Mutating an antibody Fv against a DUF503 protein

The target was a DUF503 domain-containing protein from Bacillota.

Target sequence: MRVLIIKVYLRAQWVHSLKEKRMIIKSIISRLRNKFNVSVSEIDYQDIHKEMAIGIVAICGTAAIADSTMESIISFIEENTDATITNIECEKEVF

Starting Fv, numbered sequentially along each chain: VH: EVQLVQSGAEVKKPGSSVKVSCKASGGTFSNYAISWVRQAPGQGLEWMGAIDGDTGTTNYAQKFQGRVTITADESTSTAYMELSSLRSEDTAVYYCARQNEITFALRYWGQGTLVTVSS VL: NFMLTQPHSVSESPGKTVTISCTRSSGSIEDNLVQWYQQRPGSAPTTVIYELNKRPSGVPDRFSGSIDSSSNSASLTISGLKTEDEADYYCQSSDMSKDIVIFGGGTKLTVL

The two are predicted to dock like this:
């Protein structure tokens, strides 16, 4: 059994206010939670209107499932928002 | 490059059914939904429903519930919309569009398919 | 479900600024993203604004979108109006809890 932990860092360059950023990140978090059955939260940059950081956690039965889950999540984000991924940090903890 | 190509125009009799195809190219089919939108002559845009490219889950506008069936074939990257019990009011241009799964934006549109229902 | 209400038509002179409103009848405009589409006669709609205020490549920066929470509305603003801007404009929002999409009724923009 593995715990998949992903931190995704995003920048929405067209955003001009914290309100606009919060509308975008709320949509990303809601859709990730529905699509992948994962735990998802904003983990940093709550006060920075062009930057977002999202934490994602999933329980995976195998290393192969953890790898494919990570790839699917990243691909989904890239194809469904113009917010740019600026960094990805990933950990897979064995239990 | 994303492209959506629809099947050709159709003429139908009242009470019959029509099935329109929408072949998508570019992008990853399982990462988005295919939406269907119609526009009767001189009228606005009307959302009919969508299908998730990954799960095949459908969602329909209440007005069309029971008459519309949306399906997809992931292996050919093609979505289909079937509308049954046609009436003259169903005469319209039918569009497919790639629905963004995060924003619900319809970024890329097919060329449209004219369906004429004549008595 | 909710409705999006737009004016039936607006008109303005070349070089001026026009604003097209889109008012949501129920639920908060802030809880869902808003898109704007342009449609010329005989053509499929094209996106001019998505993800609140993002412009697709090729859409001039004189097109902009905004949200007004107090009136529960969105607006499309077109500055420096050109005759080529004459078209129908639709707003679109959603109810993400029900996975539904709703269009506004459309606005015919005339450039006099």
């Amino acid at each position: 059994m593995r715990v998949l932990i992903i931190k995704v860092y995003l920048r929405a360059q067209w955003v001009h206010s914290l309100k606009e950023k919060r509308m975008i990140i709320k949509s990303i978090i809601s859709r990730l939670r529905n699509k992948f059955n994962v735990s998802v939260s904003e983990i940093d940059y709550q006060d920075i209107h062009k930057e977002m950081a999202i934490g994602i956690v999933a329980i995976c039965g195998t290393a192969a499932i953890a790898d494919s889950t990570m790839e699917s999540i990243i691909s989904f984000i890239e194809e469904n928002t113009d917010a740019t991924i600026t960094n990805i940090e990933c950990e897979k903890e064995v239990f | 490059e994303v492209q959506l190509v629809q099947s050709g125009a159709e003429v139908k009799k009242p009470g019959s059914s029509v099935k329109v195809s929408c072949k998508a190219s570019g992008g990853t089919f399982s990462n988005y939904a295919i939406s269907w939108v119609r526009q009767a002559p001189g009228q606005g845009l009307e959302w009919m429903g969508a299908i998730d490219g990954d799960t095949g889950t459908t969602n329909y506008a209440q007005k069309f519930q029971g008459r519309v069936t949306i399906t997809a074939d992931e292996s050919t990257s093609t979505a289909y919309m079937e509308l049954s019990s046609l009436r003259s009011e169903d005469t319209a241009v039918y569009y497919c569009a790639r629905q963004n799964e995060i924003t619900f934006a319809l970024r890329y549109w097919g060329q449209g398919t004219l369906v004429t229902v004549s008595s | 479900n909710f409705m999006l209400t737009q004016p039936h038509s607006v008109s303005e002179s070349p070089g001026k600024t026009v604003t097209i409103s889109c008012t949501r009848s129920s639920g908060s405009i802030e809880d869902n993203l808003v898109q704007w589409y342009q449609q010329r006669p005989g053509s499929a709609p094209t996106t001019v604004i998505y993800e609140l205020n993002k412009r697709p490549s090729g859409v001039p920066d004189r097109f902009s979108g905004s949200i007004d929470s107090s009136s529960n509305s969105a607006s499309l603003t077109i500055s420096g109006l050109k005759t080529e801007d004459e078209a129908d404009y639709y707003c679109q929002s959603s109810d993400m809890s029900k996975d539904i999409v709703i269009f506004g009724g459309g606005t015919k923009l005339t450039v006099l």

Every structure here was predicted, and every verdict on binding was computed from those structures rather than measured.

The first mutant combined heavy-chain Glu101Tyr with light-chain Leu33Pro/Asp99Lys. In the starting design, which served as the template, both acids formed salt bridges with target Arg31, and the leucine lay against target Met23 and Ile24. The set is worth a look because it impaired predicted binding. Tyrosine kept the backbone hydrogen bonds, but both salt bridges went, proline lost the leucine's contacts, and lysine put a positive charge beside target Arg31. Repulsion and lost packing probably both contributed.

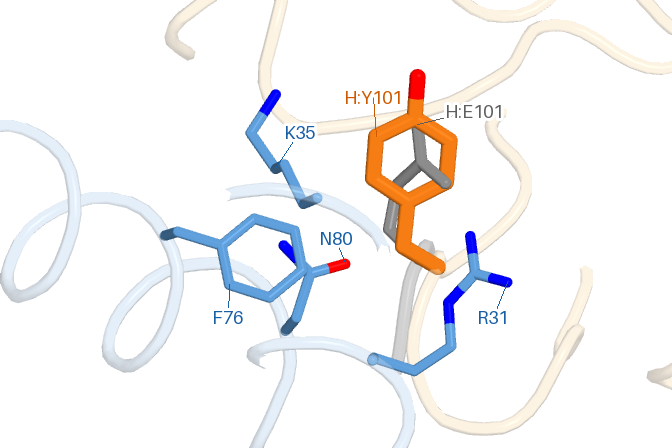
Heavy-chain Glu101Tyr, with the old side chain gray, the new one orange, and target Arg31, Lys35, Phe76 and Asn80 blue. In every panel, a dashed line is a polar contact in that particular model; the text follows the consensus of the predictions, so the two can differ.

Heavy-chain Arg98Tyr/Asn100His/Glu101Trp came with light-chain Glu51Asn. The old heavy-chain residues bonded to target Glu79, Asn80 and Arg31, and the light-chain glutamate to target Trp14, Thr81 and Asp82. The computed call on binding was strongly unfavorable. No reliable complex emerged, so disruption of this hydrogen-bond network was only a plausible cause.

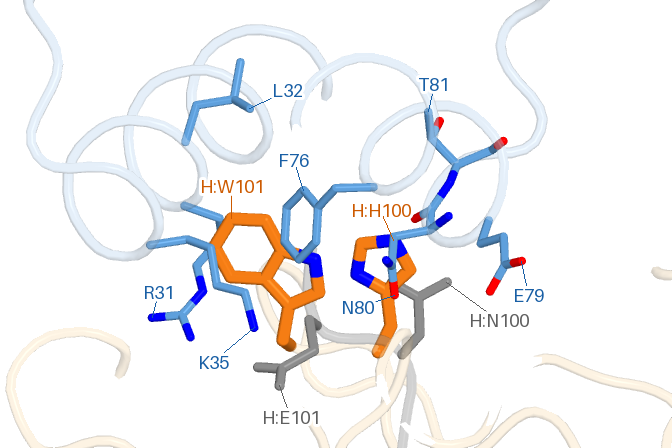
Heavy-chain Glu101Trp/Asn100His, overlaid on the template's pose near target Arg31, Phe76, Glu79 and Asn80.

Light-chain Leu52Ala shortened a CDR-L2 side chain that rested on target Glu20 and Met23. As modeled, it appeared to impair binding. Alanine made no lasting contact, and neighboring light-chain Glu51 lost its hold on target Trp14 and its hydrogen bond to target Thr81, suggesting that the loop had settled differently.

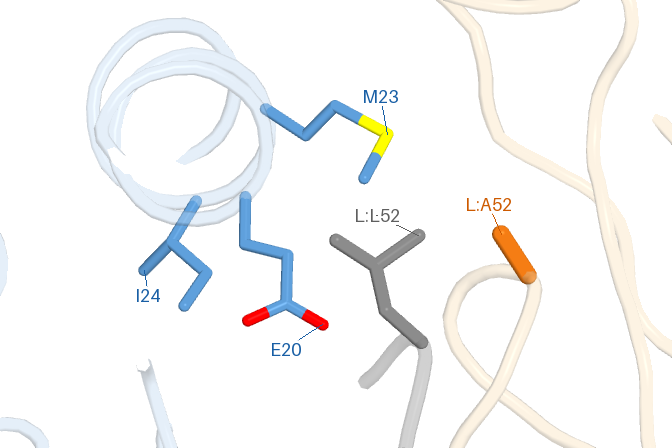
Light-chain Leu52Ala beside target Glu20, Met23 and Ile24.

Light-chain Asn53Gly removed a CDR-L2 side chain that only grazed target Trp14 and His16. It improved predicted binding, and the mutant became the template. Glycine still brushed the tryptophan, while light-chain Met96 gained contact with target Arg31 and heavy-chain Asp52 lost its salt bridge to target Lys35. These contacts hardly explained the gain; glycine may have eased backbone strain.

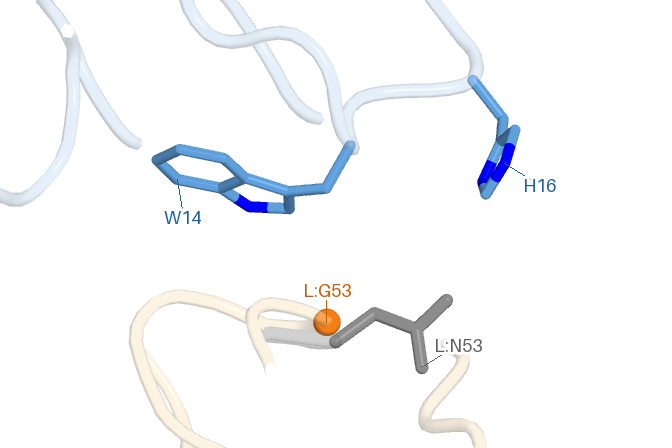
Light-chain Asn53Gly beside target Trp14 and His16.

Heavy-chain Asn31Glu/Ile102Thr was paired with light-chain Lys54Tyr. The asparagine hydrogen-bonded to target Ser75, Glu79 and Asn80, the isoleucine nestled among target Ser27, Ile28, Arg31, Phe76 and Asn80, and the lysine lay on target Trp14 and Asp82. The predicted effect was strongly unfavorable, and the Fv could not be placed with confidence. An acid near target Glu79 and a smaller, polar residue against target Ile28 and Phe76 were both likely liabilities.

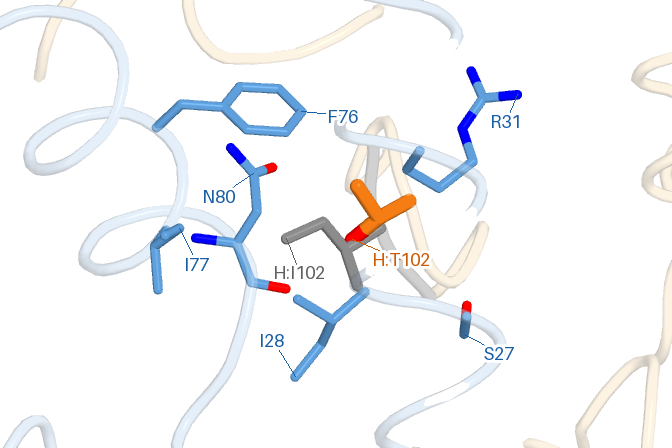
Heavy-chain Ile102Thr, overlaid on the template's pose among target Ser27, Ile28, Arg31, Phe76 and Asn80.

Heavy-chain Glu101Met/Thr103Val was modeled with light-chain Leu52Trp. The glutamate contacted target Arg31, Phe76 and Asn80, the threonine skimmed target Ser27 and Asn80, and the leucine covered target Glu20 and Met23. Predicted binding weakened. Methionine kept all but the salt bridge and tryptophan kept the leucine's partners, but light-chain Leu33 lost target Ile24 and Ser27. The bulky ring may have displaced it, though no mutant isolated this.

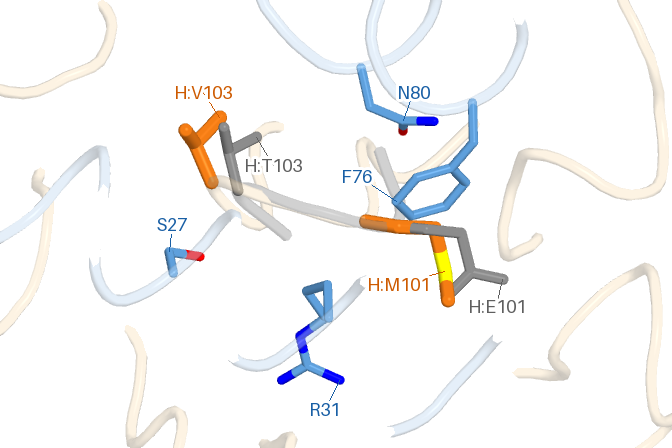
Heavy-chain Glu101Met/Thr103Val near target Ser27, Arg31, Phe76 and Asn80.

Heavy-chain Glu101Leu came with light-chain Glu30Asp/Lys54Asn. The glutamates formed salt bridges with target Arg31 and Lys19 respectively, and the lysine rested on target Trp14 and Asp82. This set deserves attention because it greatly improved predicted binding, and all three mutations entered the template. Leucine kept the backbone hydrogen bonds and the contact with target Phe76, aspartate kept the bridge to target Lys19, and asparagine added a hydrogen bond to target Asp82. A nonpolar partner for the phenylalanine and the new bond may both have helped. The heavy-chain salt bridge was evidently dispensable here.

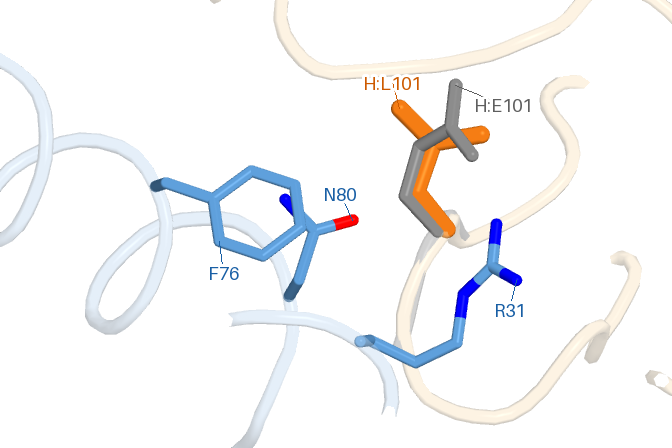
Heavy-chain Glu101Leu beside target Arg31, Phe76 and Asn80.

Heavy-chain Asn31Arg was evaluated with light-chain Asp31Glu/Leu52Ile/Asp99Lys. The asparagine bonded to target Ser75, Glu79 and Asn80, the aspartates paired with target Lys26 and Arg31, and the leucine touched target Glu20 and Met23. The computed call was strongly unfavorable. Isoleucine preserved the packing, but arginine lost the asparagine's hydrogen bonds, and heavy-chain Thr28 and Ser30 lost theirs too. Both salt bridges disappeared, with lysine again facing target Arg31. A loosened CDR-H1 and charge repulsion probably compounded each other.

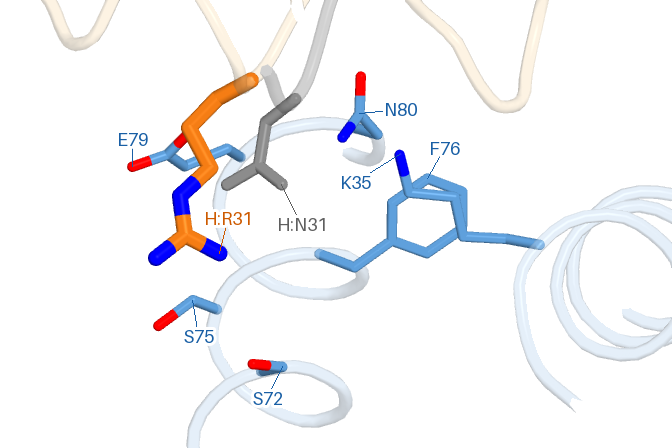
Heavy-chain Asn31Arg near target Ser75, Phe76, Glu79 and Asn80.

Heavy-chain Gly27Glu/Arg98Tyr/Asn100Phe was joined by light-chain Leu33Gly. The old glycine grazed target Glu79, the arginine and asparagine bonded to the backbone of target Glu79 and Asn80, and the leucine covered target Met23, Ile24 and Ser27. Modeled binding was severely impaired, with no dependable pose to inspect. Crowding by two rings, an acid near an acid, and lost packing were all possible causes.

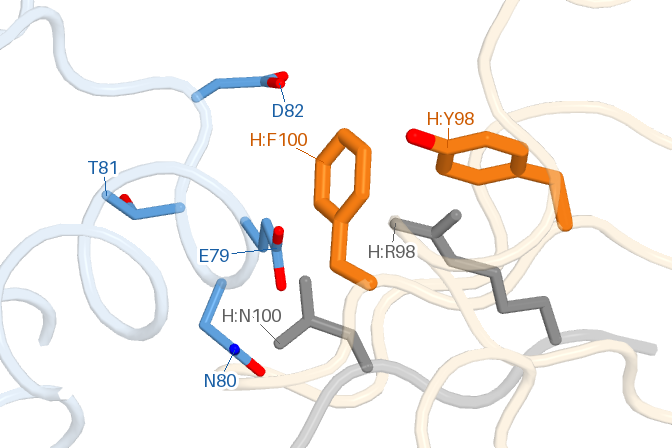
Heavy-chain Asn100Phe/Arg98Tyr near target Glu79, Asn80, Thr81 and Asp82.

Light-chain Leu33Ile changed only that CDR-L1 leucine over target Met23, Ile24 and Ser27. It scarcely moved predicted binding and was not kept. Isoleucine touched the same residues, suggesting that this helical patch accepted either branched hydrophobic shape.

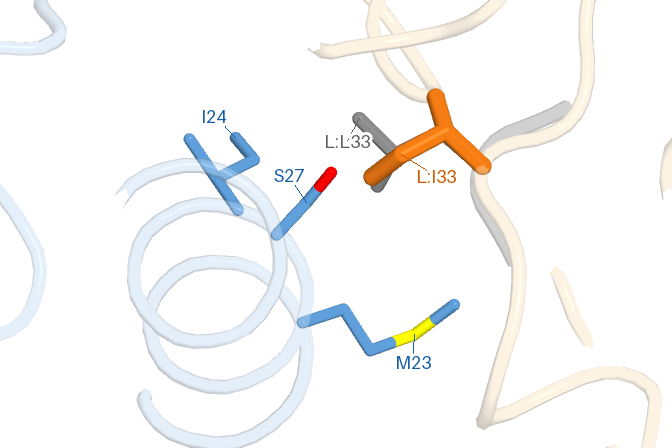
Light-chain Leu33Ile beside target Met23, Ile24 and Ser27.

Heavy-chain Phe104Tyr added a hydroxyl to a CDR-H3 ring lying against target Arg31. The computed verdict was unfavorable. Tyrosine kept the packing and even hydrogen-bonded to the arginine, so the contacts did not explain the loss. In general, a new hydrogen bond need not repay the cost of stripping water from its partners.

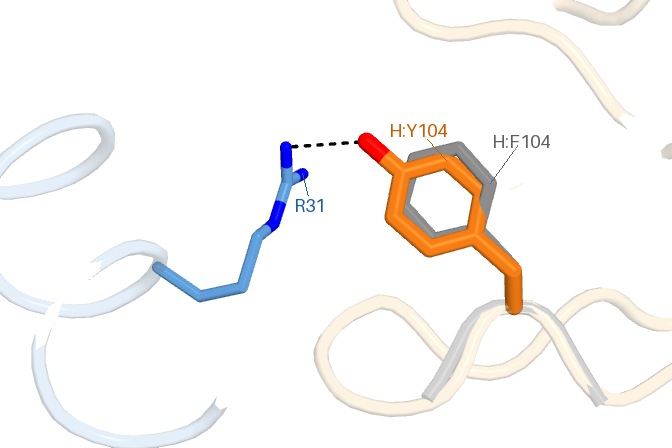
Heavy-chain Phe104Tyr beside target Arg31.

Light-chain Ile100Val trimmed a CDR-L3 residue with no persistent target contact. It appeared to leave modeled binding unaffected, and the template stayed. Valine also remained off the target, which probably made the missing methyl group unimportant.

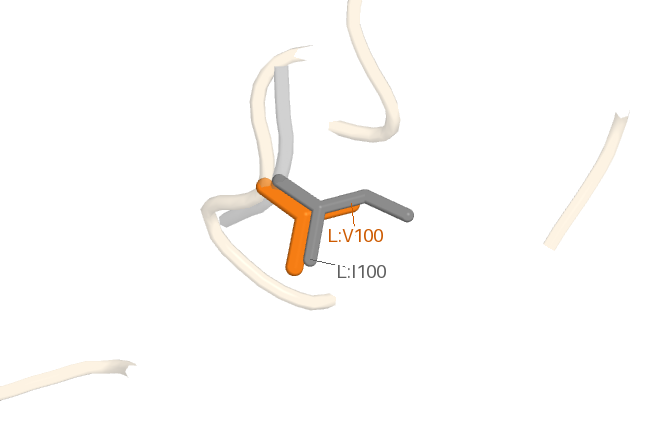
Light-chain Ile100Val, with no target residue near enough to draw.

Light-chain Ile29Phe/Leu33Ile/Leu52Lys altered three residues around target Met23, which the isoleucine brushed and both leucines pressed against. The combination sharply impaired predicted binding and gave no trustworthy complex. Since light-chain Leu33Ile alone had been neutral, suspicion fell on the added ring or the new charge near the methionine.

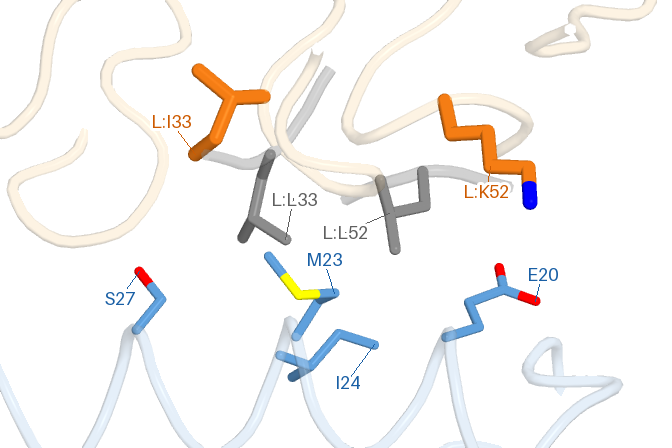
Light-chain Leu33Ile/Leu52Lys near target Glu20, Met23, Ile24 and Ser27.

Heavy-chain Ile102Leu/Phe104Ile was evaluated with light-chain Glu51Met/Gly53Glu. Both heavy-chain residues touched target Arg31, the glutamate bonded to target Trp14, Thr81 and Asp82, and the glycine skimmed that tryptophan. The prediction was strongly unfavorable. The heavy-chain replacements retained most of their packing. However, methionine lost the bonds to target Thr81 and Asp82, and the new glutamate, although bonded to target His16, sat against the like charge of target Glu20. The light-chain mutations therefore seemed the likelier cause.

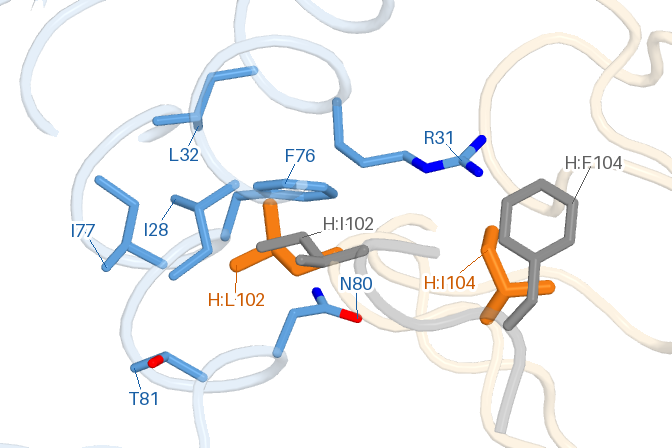
Heavy-chain Ile102Leu/Phe104Ile near target Ile28, Arg31, Phe76, Asn80 and Thr81.

Heavy-chain Asn100Leu/Phe104Ala was modeled with light-chain Leu33Ile/Leu52Ala. The asparagine bonded to target Asn80, the phenylalanine lay on target Arg31, and the leucines covered the target helix from Glu20 to Ser27. The set appeared to enhance predicted binding, and all four mutations entered the template. The new heavy-chain residues made little or no contact, but heavy-chain Tyr32 gained packing and a hydrogen bond with target Glu79. Light-chain Ala52 made a backbone hydrogen bond to target Trp14 and touched target Glu20 and Ile24, while light-chain Glu51 escaped the nearby charge of target Asp82. Smaller side chains may have allowed a closer fit. The same alanine had hurt in the starting design, so its effect probably depended on its surroundings.

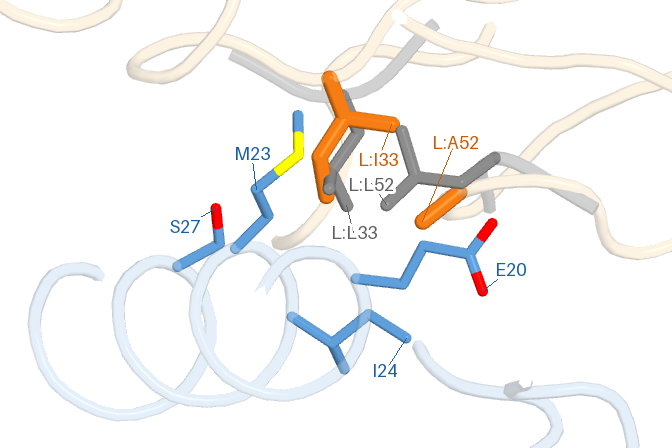
Light-chain Leu33Ile/Leu52Ala near target Glu20, Met23, Ile24 and Ser27.

Light-chain Ile33Leu/Ala52Val/Gly53Asn/Asn54Lys restored three starting residues and enlarged the alanine. The isoleucine had touched target Met23 and Ile24, and the CDR-L2 trio lay along target Trp14, also reaching target Glu20, Ile24 and Asp82. The mutant is instructive because it impaired predicted binding. Lysine gained a salt bridge to target Asp82, but valine lacked the backbone bond to target Trp14, and light-chain Glu51 again approached the aspartate's charge. This was consistent with small CDR-L2 residues working together.

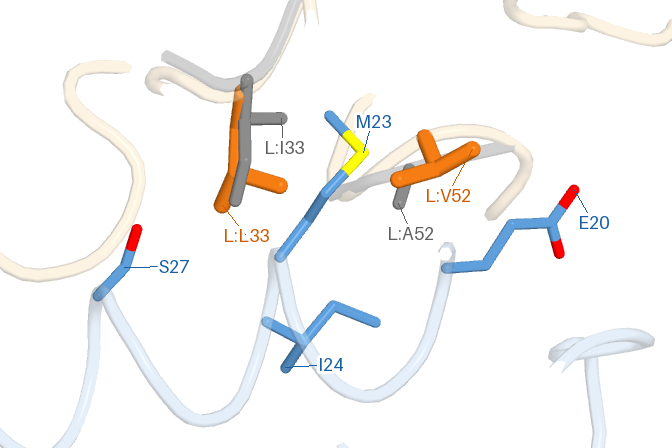
Light-chain Ala52Val/Ile33Leu near target Glu20, Met23, Ile24 and Ser27.

Heavy-chain Leu100Asn/Thr103Ser came with light-chain Ile33Leu. Both heavy-chain residues lightly touched target Asn80, and the isoleucine sat on target Met23 and Ile24. The computed call was unfavorable. The light-chain packing survived, serine made no stable contact, and asparagine recovered its bond to target Asn80. Yet heavy-chain Tyr32 lost target Glu79, and light-chain Glu51 neared the charge of target Asp82. Those indirect changes may have outweighed the recovered bond.

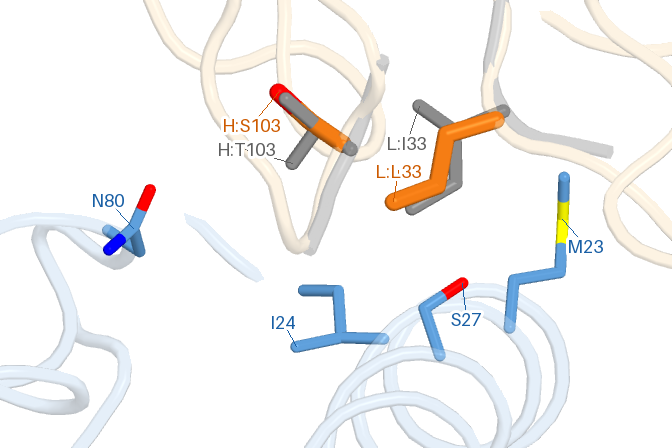
Light-chain Ile33Leu and heavy-chain Thr103Ser near target Met23, Ile24, Ser27 and Asn80.

Heavy-chain Asn31Gln/Thr103His was modeled with light-chain Asn54Val/Met96Lys. The heavy-chain asparagine bonded to target Ser75, Glu79 and Asn80, and the light-chain one to target Asp82, while the threonine and methionine made only glancing contacts. Predicted binding fell steeply. Histidine gained a bond to target Asn80, but glutamine lost those to target Ser75 and Glu79, valine could not bond to target Asp82, and lysine found no steady partner. Losing the two asparagines' hydrogen bonds probably mattered most.

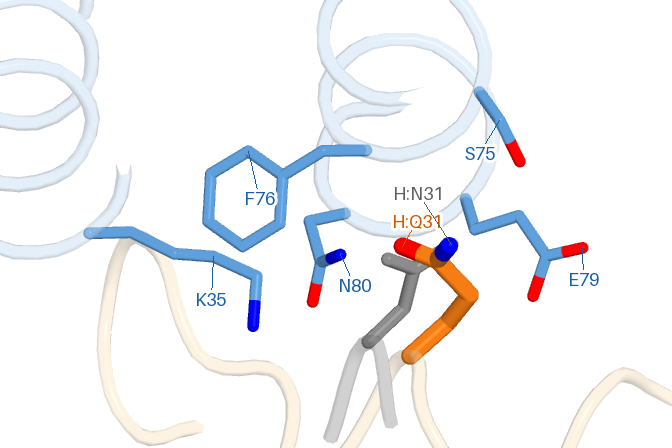
Heavy-chain Asn31Gln near target Ser75, Phe76, Glu79 and Asn80.

The best design carried heavy-chain Asn100Leu/Glu101Leu/Phe104Ala and light-chain Glu30Asp/Leu33Ile/Leu52Ala/Asn53Gly/Lys54Asn. Its interface was modeled with confidence, and it was predicted to bind far better than the start.

Final sequence: VH: EVQLVQSGAEVKKPGSSVKVSCKASGGTFSNYAISWVRQAPGQGLEWMGAIDGDTGTTNYAQKFQGRVTITADESTSTAYMELSSLRSEDTAVYYCARQLLITAALRYWGQGTLVTVSS VL: NFMLTQPHSVSESPGKTVTISCTRSSGSIDDNIVQWYQQRPGSAPTTVIYEAGNRPSGVPDRFSGSIDSSSNSASLTISGLKTEDEADYYCQSSDMSKDIVIFGGGTKLTVL

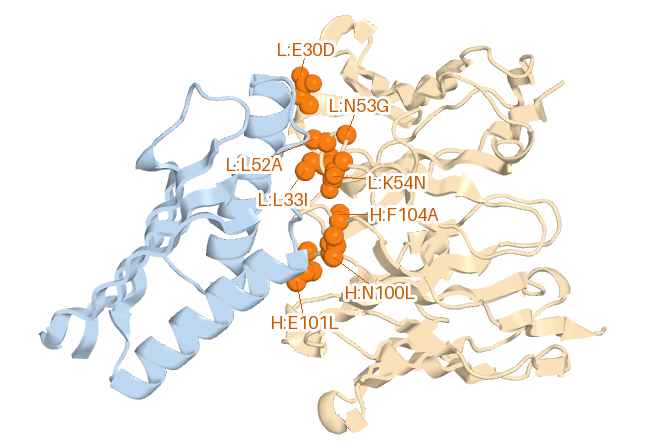
The final complex, with the target pale blue, the binder pale orange, and side chains that differ from the start as orange spheres.

Overall, the predictions favored aliphatic side chains against the target's helices: heavy-chain Leu101 and Ile102 on target Arg31 and Phe76, the isoleucine also reaching target Ile28, and leucine or isoleucine at light-chain 33 on target Met23 and Ile24. Around these they favored well-fitted polar groups. Heavy-chain Asn31, supported by heavy-chain Thr28 and Tyr32, held the region of target Glu79. Light-chain Glu51 and Asn54 engaged target Trp14, Thr81 and Asp82, while heavy-chain Asp54 and light-chain Asp99 paired with target Lys35 and Arg31 respectively. Glycine was preferred at light-chain 53, whereas alanines at light-chain 52 and heavy-chain 104 and leucine at heavy-chain 100 were supported only in combination.

The predictions disfavored tyrosine at heavy-chain 104. They also disfavored mutants with a longer residue at heavy-chain 31, rings at heavy-chain 100 or 101, proline or glycine at light-chain 33, lysine at light-chain 99, or replacements for heavy-chain Arg98, heavy-chain Ile102 or light-chain Glu51, although each of those changes was seen only alongside others.